# Antibody Fv designs against a CobW C-terminal domain

The target is the CobW C-terminal domain of zinc-regulated GTPase metalloprotein activator 1 from Dictyostelium discoideum. The site spans several strands and the neighbouring loops and helices, and it mixes aromatic, aliphatic and charged side chains.

Target sequence: IKSFIYKARRPFNSERLSNVIEKGSAVFGGVLRSKGFSWIASTPELIGMWNLAGVQMTILNYGYWLADLKPHEYPNLDLQKEIKKNWSEPFGDRRQELVFIGGNTMNQSLIESELNNCL

Starting Fv: VH: EVQLVESGGGLVQPGRSLRLSCTASGFRLSIYAMSWVRQAPGKGLEWVAEIQIPGDTPHTEYAESVKGRFTISRDDSKSIVYLQMNSLRTEDTALYYCTRDQIFQKSDPPEIFIYMDVWGKGTTVTVSS VL: DIQMTQSPSSVSASVGDRVTITCRASQSIDSELNWYQQKPGKAPKLLIYAASRLQSGVPSRFSGSGSGTDFTLTISSLQPEDFASYFCQQSLEFPLTFGGGTKVEME

Co-folded model of the target and the binder:
Amino acid sequence: IKSFIYKARRPFNSERLSNVIEKGSAVFGGVLRSKGFSWIASTPELIGMWNLAGVQMTILNYGYWLADLKPHEYPNLDLQKEIKKNWSEPFGDRRQELVFIGGNTMNQSLIESELNNCL
Amino acid sequence: EVQLVESGGGLVQPGRSLRLSCTASGFRLSIYAMSWVRQAPGKGLEWVAEIQIPGDTPHTEYAESVKGRFTISRDDSKSIVYLQMNSLRTEDTALYYCTRDQIFQKSDPPEIFIYMDVWGKGTTVTVSS
Amino acid sequence: DIQMTQSPSSVSASVGDRVTITCRASQSIDSELNWYQQKPGKAPKLLIYAASRLQSGVPSRFSGSGSGTDFTLTISSLQPEDFASYFCQQSLEFPLTFGGGTKVEME
Repeated sequence: IKSFIYKARRPFNSERLSNVIEKGSAVFGGVLRSKGFSWIASTPELIGMWNLAGVQMTILNYGYWLADLKPHEYPNLDLQKEIKKNWSEPFGDRRQELVFIGGNTMNQSLIESELNNCL
Repeated sequence: EVQLVESGGGLVQPGRSLRLSCTASGFRLSIYAMSWVRQAPGKGLEWVAEIQIPGDTPHTEYAESVKGRFTISRDDSKSIVYLQMNSLRTEDTALYYCTRDQIFQKSDPPEIFIYMDVWGKGTTVTVSS
Repeated sequence: DIQMTQSPSSVSASVGDRVTITCRASQSIDSELNWYQQKPGKAPKLLIYAASRLQSGVPSRFSGSGSGTDFTLTISSLQPEDFASYFCQQSLEFPLTFGGGTKVEME
């Protein structure tokens, strides 16, 4: 079992991301689980909830980035402090942060290269 | 102040329909996922349905006991969430709550936690002959 | 579907007592567990999210612990306003499911 976290501060192009996802095990072979937050250019204000288990991949809209809310819409101060840990101007909290967990056949370099090509 | 107010409950015969409304105030509805949760008399809590925030088509989820009969929808311009309940059965008798679904995002590793941080006072649906 | 089993179903206690309520998931839910309080005739109120994080405005006598399949809600010194029903709820996957509840009542 090994893992890595993919991070980026650019949104994914939606069409290119869809193409990578359609490649399936050609890219994600050996991945047991992946989850995290995705920033997608077609809905740039929304947090994409990334979930990959086996061969099933979903990205669901579950909230807004804090950077896309007005100050009176911010969650409580404790939640704001957690989100500010990832604050980086000019992006705010908008980011890719995806954990990949898999076995010996998981190809980190390929996955990162394919995702980078979506930026 | 943040508030959810449910309406549209009542007494109906089995097989009939009702439409519940949940009016939100004090916050922008369009930035939250919303759920319906019900509680039969003297019983525990049962999640019924969830509608996610708008994209092209908001994703919905349903409990198996209501799938195909109930439809959750939202009108964010009016700040209202609806629950259309068709083909009602006696076992649908309950107090129906509307909830706001808050998220907490954690980093390193990334996790999202979802919880119902605001509840309405509920509207009663009674299905009986 | 993830089944949530709460125990006990009820507990009789006195003001000042330490009360412990347990919740067991049928499979690992990591820390995706919430606790709600429901007083008679009232709507539920969030107490704890993410297993151990206290919601704003909730007294510090409430605490949550656990991960995986076994979770605990503790009231360190029971107050008169704490006589209520308590529900756990998993948020890992749909359908979202609640435990059967624990009624905390006056001895």

All structures and effects here are predictions from a model, with no experimental test behind them. Numbering is sequential along each chain, not by an antibody scheme.

## 1. Heavy-chain Q105L with light-chain Q55E and L92F

Together, these changes are expected to enhance affinity, and the design becomes the current lead. In CDR-H3, heavy-chain Gln105 lies against target Phe37 and Ile83 and hydrogen-bonds to Asp93 and Arg95. Leucine gives up those bonds and sits against target Phe37 and Ile47, a natural match for a nonpolar side chain.

Light-chain Phe92 reaches target Arg33, where leucine has no lasting contact, while light-chain position 55 only grazes target Asn76 either way. Better packing is a plausible cause, but no single change can be credited.

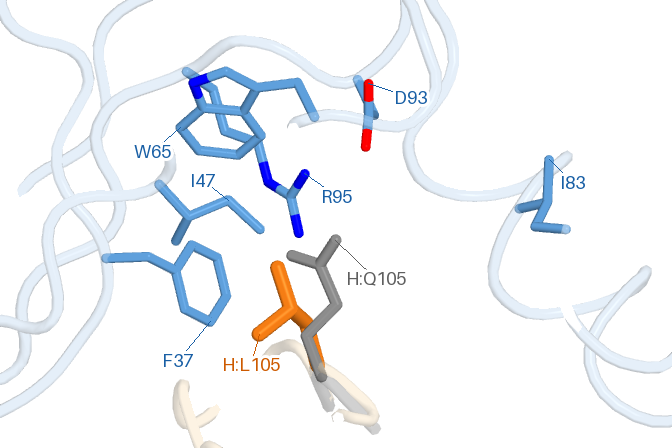
Heavy-chain Q105L near target Phe37, Ile47, Asp93 and Arg95, with the old side chain gray, the new one orange and target residues blue. Here and below, any dashes link polar atoms that lie close in one sampled model; the text follows the consensus of the predictions, so the two can differ.

## 2. Heavy-chain L105M

L105M is predicted to be harmless but no improvement, so the current lead keeps leucine. Methionine retains target Phe37 and Ile47 and adds Trp65, while light-chain salt bridges to target Arg33 and Lys35 drop out. Either hydrophobic side chain seems to suit this patch.

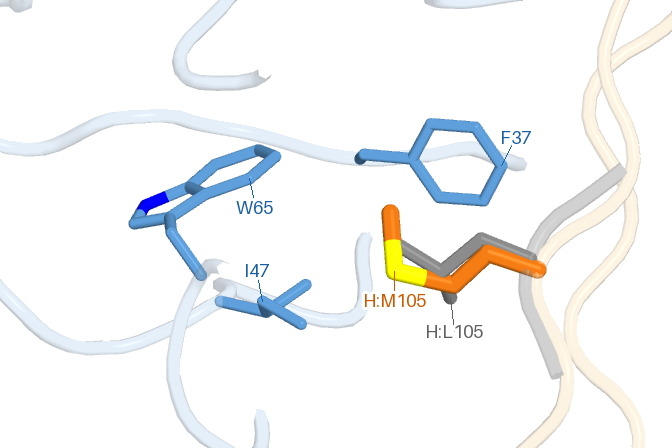
Heavy-chain L105M beside target Phe37, Ile47 and Trp65.

## 3. Heavy-chain K106S and E111T

This pair is predicted to be helpful and is carried forward. Both CDR-H3 positions only brush target Phe37 before and after, and heavy-chain Thr111 also comes marginally within reach of target Lys35. Nearby, heavy-chain Asp108 loses its bonds to target Lys7 and Glu97. Two long, charged side chains become small polar ones, but the contacts do not explain the gain.

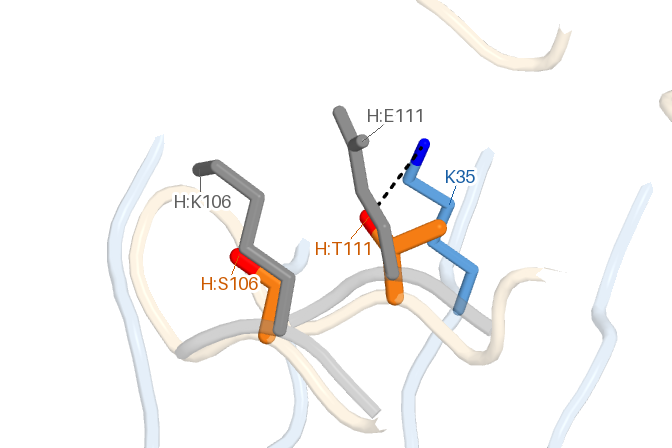
Heavy-chain K106S and E111T, shown with target Lys35.

## 4. Heavy-chain E50L and L105M

The combination is expected to reduce affinity and is dropped. Heavy-chain Glu50, in CDR-H2, touches target Tyr62 and hydrogen-bonds to it, whereas leucine cannot form that bond and makes no stable contact. Heavy-chain Met105 meets the same target residues as the leucine it replaces. Since L105M alone is neutral in design 2, losing the glutamate is the likelier cause.

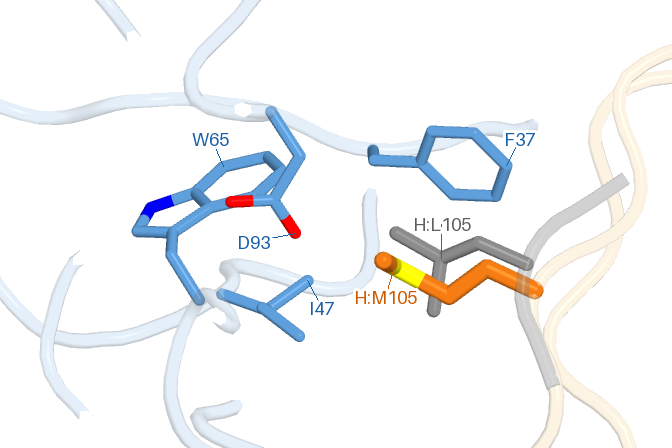
Heavy-chain L105M among target Phe37, Ile47, Trp65 and Asp93.

## 5. Heavy-chain I103L and P110W

These CDR-H3 changes are predicted to be very harmful, and the current lead stands. Heavy-chain position 103 touches target Tyr62 with either residue. Heavy-chain Pro110 rests on the target strands at Ile5, Glu97, Leu98 and Val99. Tryptophan trades Ile5 and Leu98 for target Lys35, Gly36 and Phe37, and hydrogen-bonds to Glu97.

Meanwhile, hydrogen bonds from heavy-chain Glu50 and Ser107 to target Tyr62 and Glu97, respectively, disappear. The bulky ring may displace the loop, although neither change is tested alone.

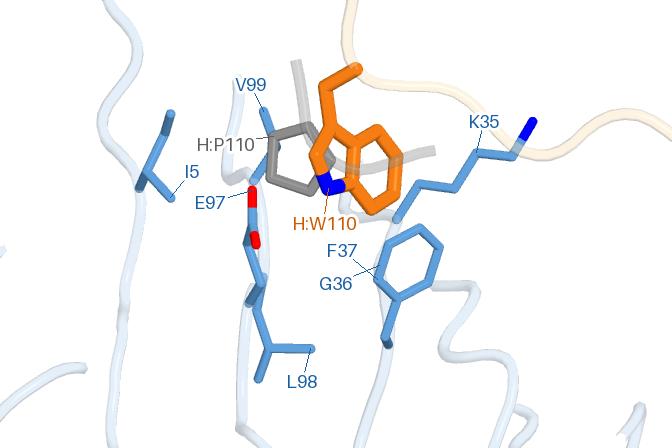
Heavy-chain P110W with target Ile5, Phe37, Glu97 and Val99.

## 6. Heavy-chain F104L and L105R

This design is expected to reduce affinity, so neither change stays. Heavy-chain Leu104 keeps the phenylalanine's contacts with target Leu79 and Glu82. Heavy-chain Arg105 retains the leucine's partners and adds target Ile83 and a salt bridge to Asp93, but it also approaches the positive Arg95. Repulsion and the cost of placing a charge among nonpolar groups may outweigh the bridge; losing the aromatic ring could also matter.

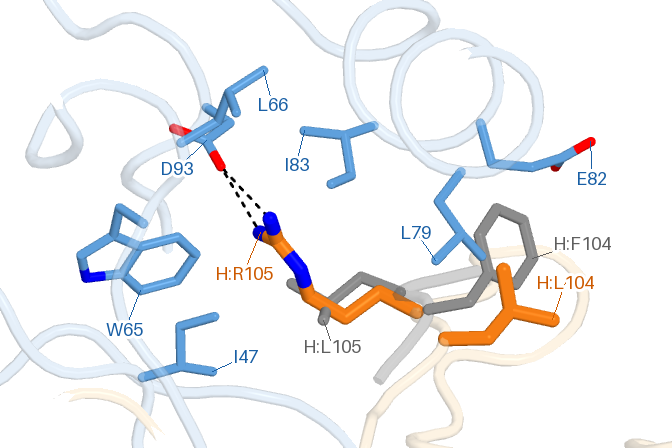
Heavy-chain F104L and L105R near target Trp65, Leu79, Glu82 and Asp93.

## 7. Heavy-chain S30L with light-chain S56N and F92W

Predicted affinity is about level after these changes, and none is kept. Heavy-chain Leu30 settles against target Tyr64, which serine only skims, and light-chain Trp92 covers target Lys35 as well as Arg33. However, light-chain Asn56 largely loses the serine's contact with target Asn76, and light-chain Asp30 loses its salt bridge to target Lys35. Gains and losses may cancel.

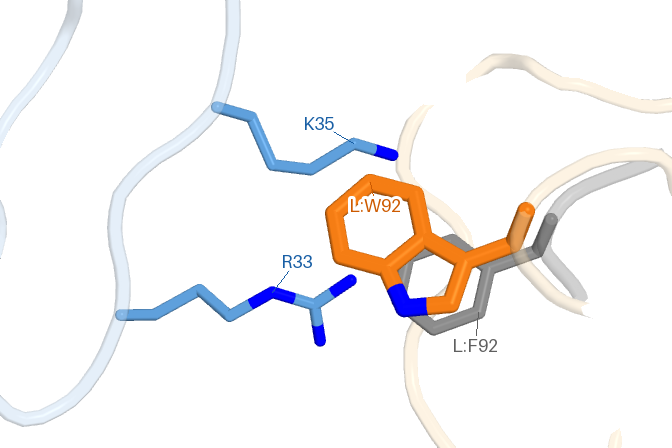
Light-chain F92W beside target Arg33 and Lys35.

## 8. Heavy-chain I112Y

I112Y is predicted to be neutral, leaving the current lead in place. This CDR-H3 isoleucine contacts target Phe37 and Met49. Tyrosine keeps Met49 and exchanges Phe37 for target Lys35 and Gly36, which suggests room for a ring but no reward for it.

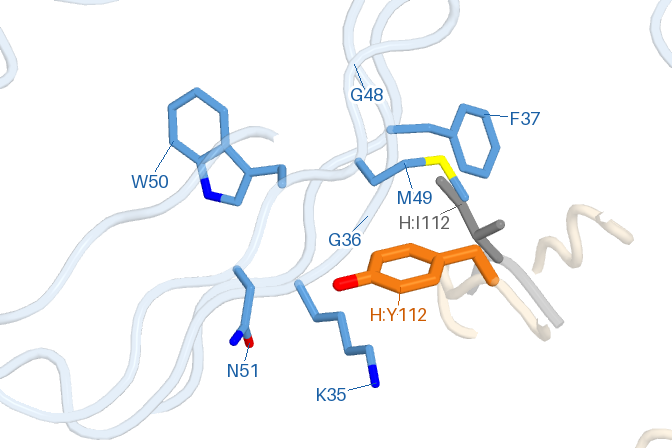
Heavy-chain I112Y with target Lys35, Gly36, Phe37 and Met49.

## 9. Heavy-chain D101L

D101L is expected to enhance affinity and joins the current lead. Aspartate at this CDR-H3 position has no consistent target contact, while leucine lies against target Tyr62. The same tyrosine gains packing from heavy-chain Ala33 and a hydrogen bond from heavy-chain Gln52. A nonpolar neighbour probably suits its ring better than a carboxylate, which is costly to shield from water.

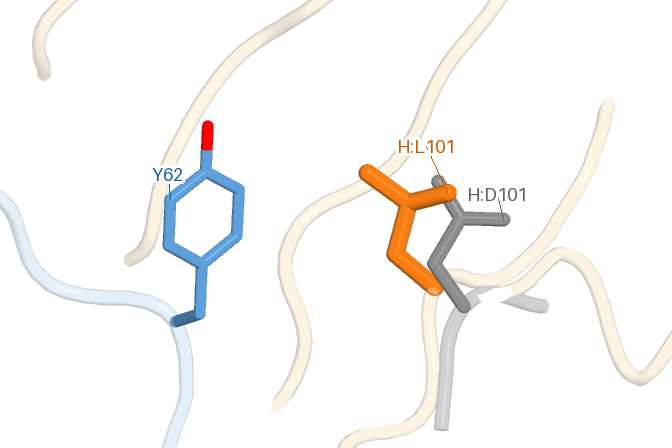
Heavy-chain D101L next to target Tyr62.

## 10. Heavy-chain T111V

Little change in affinity is expected from T111V, and threonine stays. In the current lead it hydrogen-bonds to target Lys35; valine, similar in shape but lacking the hydroxyl, merely grazes target Phe37. Heavy-chain Pro110 gains packing on the target strands, which may offset the lost bond.

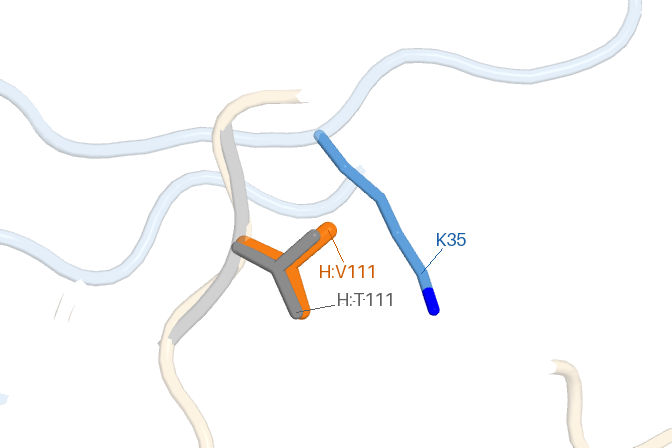
Heavy-chain T111V near target Lys35.

## 11. Heavy-chain Q52N

Shortening this CDR-H2 side chain is predicted to be harmless, though without benefit, and is not adopted. Glutamine touches target Leu60 and Tyr62 and hydrogen-bonds to the latter. Asparagine keeps only the packing against Tyr62, so that bond appears dispensable.

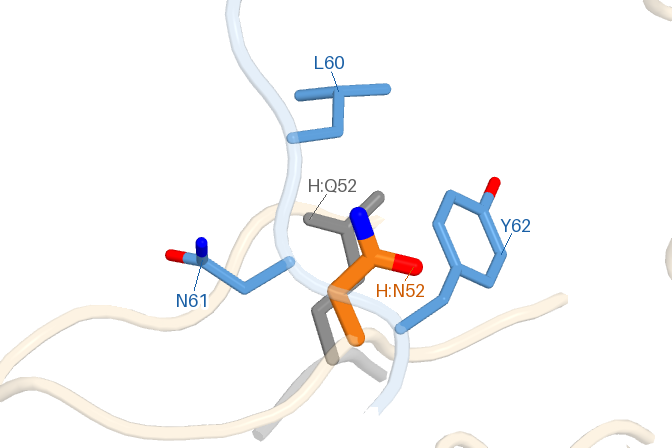
Heavy-chain Q52N alongside target Leu60, Asn61 and Tyr62.

## 12. Heavy-chain I31V

I31V is expected to leave affinity about where it is, and the current lead is unchanged. In CDR-H1, isoleucine meets target Tyr64, Leu69 and Glu73. The smaller valine loses Glu73 but holds the hydrophobic partners, which seem to be enough.

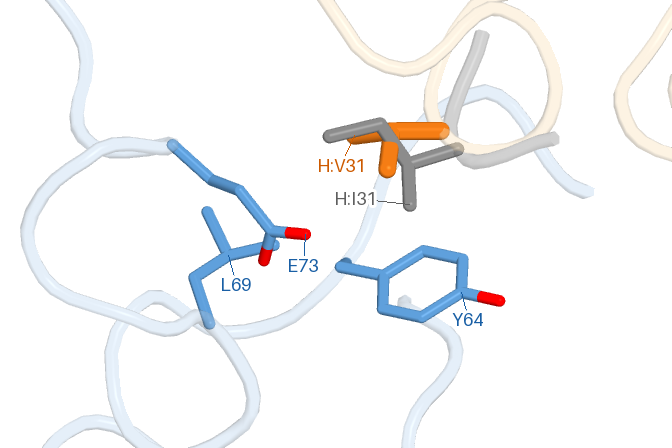
Heavy-chain I31V with target Tyr64, Leu69 and Glu73.

## 13. Heavy-chain R28Y

R28Y is predicted to be slightly helpful and is carried forward. This CDR-H1 arginine forms a salt bridge with Glu73 on a target helix. Tyrosine instead lies against target His72 and Glu73 and hydrogen-bonds to His72. Ring packing plus a polar bond may be worth a little more here than the charge pair.

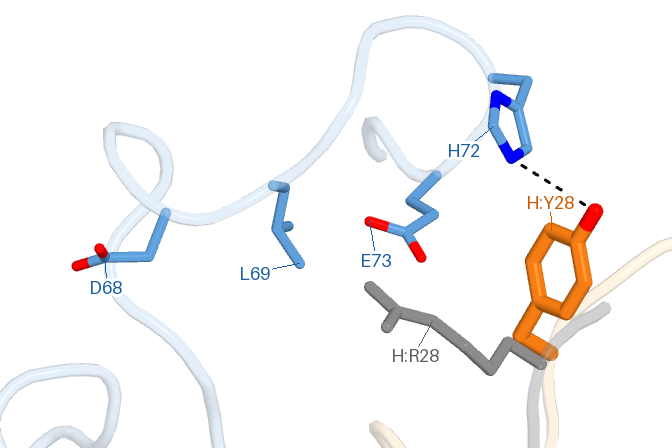
Heavy-chain R28Y near target His72 and Glu73.

## 14. Heavy-chain I112L

With I112L, predicted affinity is essentially unchanged, so isoleucine remains. Leucine holds target Met49 but loses Phe37, as tyrosine does in design 8. Contact with target Phe37 from this position therefore looks optional.

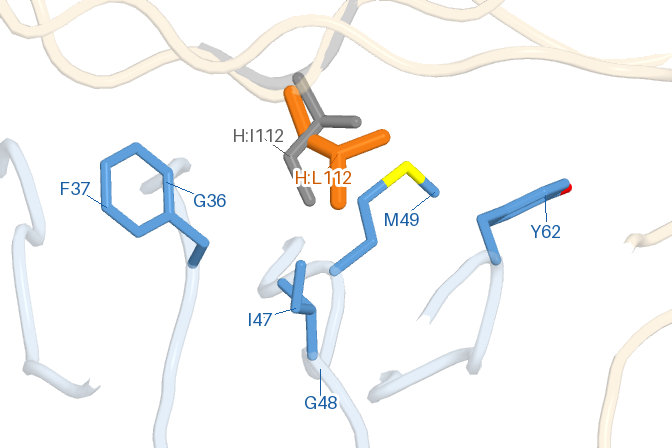
Heavy-chain I112L among target Phe37, Ile47, Met49 and Tyr62.

## 15. Heavy-chain P110V

P110V is predicted to be harmless, with no gain, and the current lead keeps proline. Both residues rest on target Ile5, Glu97 and Val99. Taken with the tryptophan in design 5, this suggests that compact size matters more than the proline ring itself.

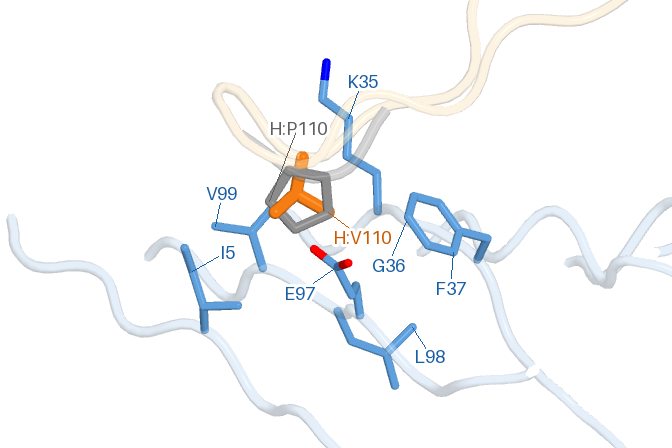
Heavy-chain P110V with target Ile5, Glu97 and Val99.

## The best design and what the target favors

Design 13 is the best overall and is expected to enhance affinity greatly relative to the start. It carries heavy-chain R28Y, D101L, Q105L, K106S and E111T, with light-chain Q55E and L92F, and its interface is modelled with confidence.

Final Fv: VH: EVQLVESGGGLVQPGRSLRLSCTASGFYLSIYAMSWVRQAPGKGLEWVAEIQIPGDTPHTEYAESVKGRFTISRDDSKSIVYLQMNSLRTEDTALYYCTRLQIFLSSDPPTIFIYMDVWGKGTTVTVSS VL: DIQMTQSPSSVSASVGDRVTITCRASQSIDSELNWYQQKPGKAPKLLIYAASRLESGVPSRFSGSGSGTDFTLTISSLQPEDFASYFCQQSFEFPLTFGGGTKVEME

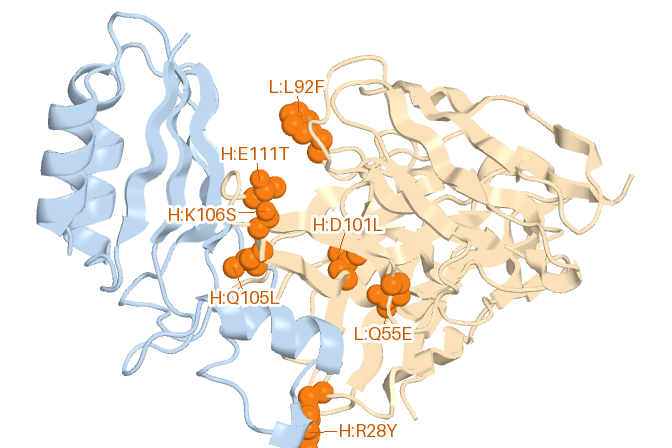
The final complex, with the target pale blue, the binder pale orange and side chains that differ from the start as orange spheres.

The predictions favor a binder that surrounds target Tyr62 with nonpolar side chains, at heavy-chain positions 33, 101, 103 and 114, while heavy-chain Glu50 supplies a hydrogen bond. Leucine in place of heavy-chain Asp101 is the clearest single gain. Its direct contact lapses in designs 11 and 12 at no evident cost, so removing the charge may be part of the benefit.

On the target strands, the predictions favor leucine or methionine at heavy-chain 105, compact proline or valine at heavy-chain 110, and a residue at heavy-chain 112 that can cover target Met49. Around this core, tyrosine has a slight edge over arginine at heavy-chain 28, and an aromatic residue at light-chain 92 fits against target Arg33, though its own contribution is not isolated. Heavy-chain 31, 52 and 111 tolerate conservative changes.

The choices to avoid, each inferred from a design with paired changes, are a bulky ring at heavy-chain 110, a positive charge at heavy-chain 105 beside target Arg95, and a nonpolar replacement for heavy-chain Glu50.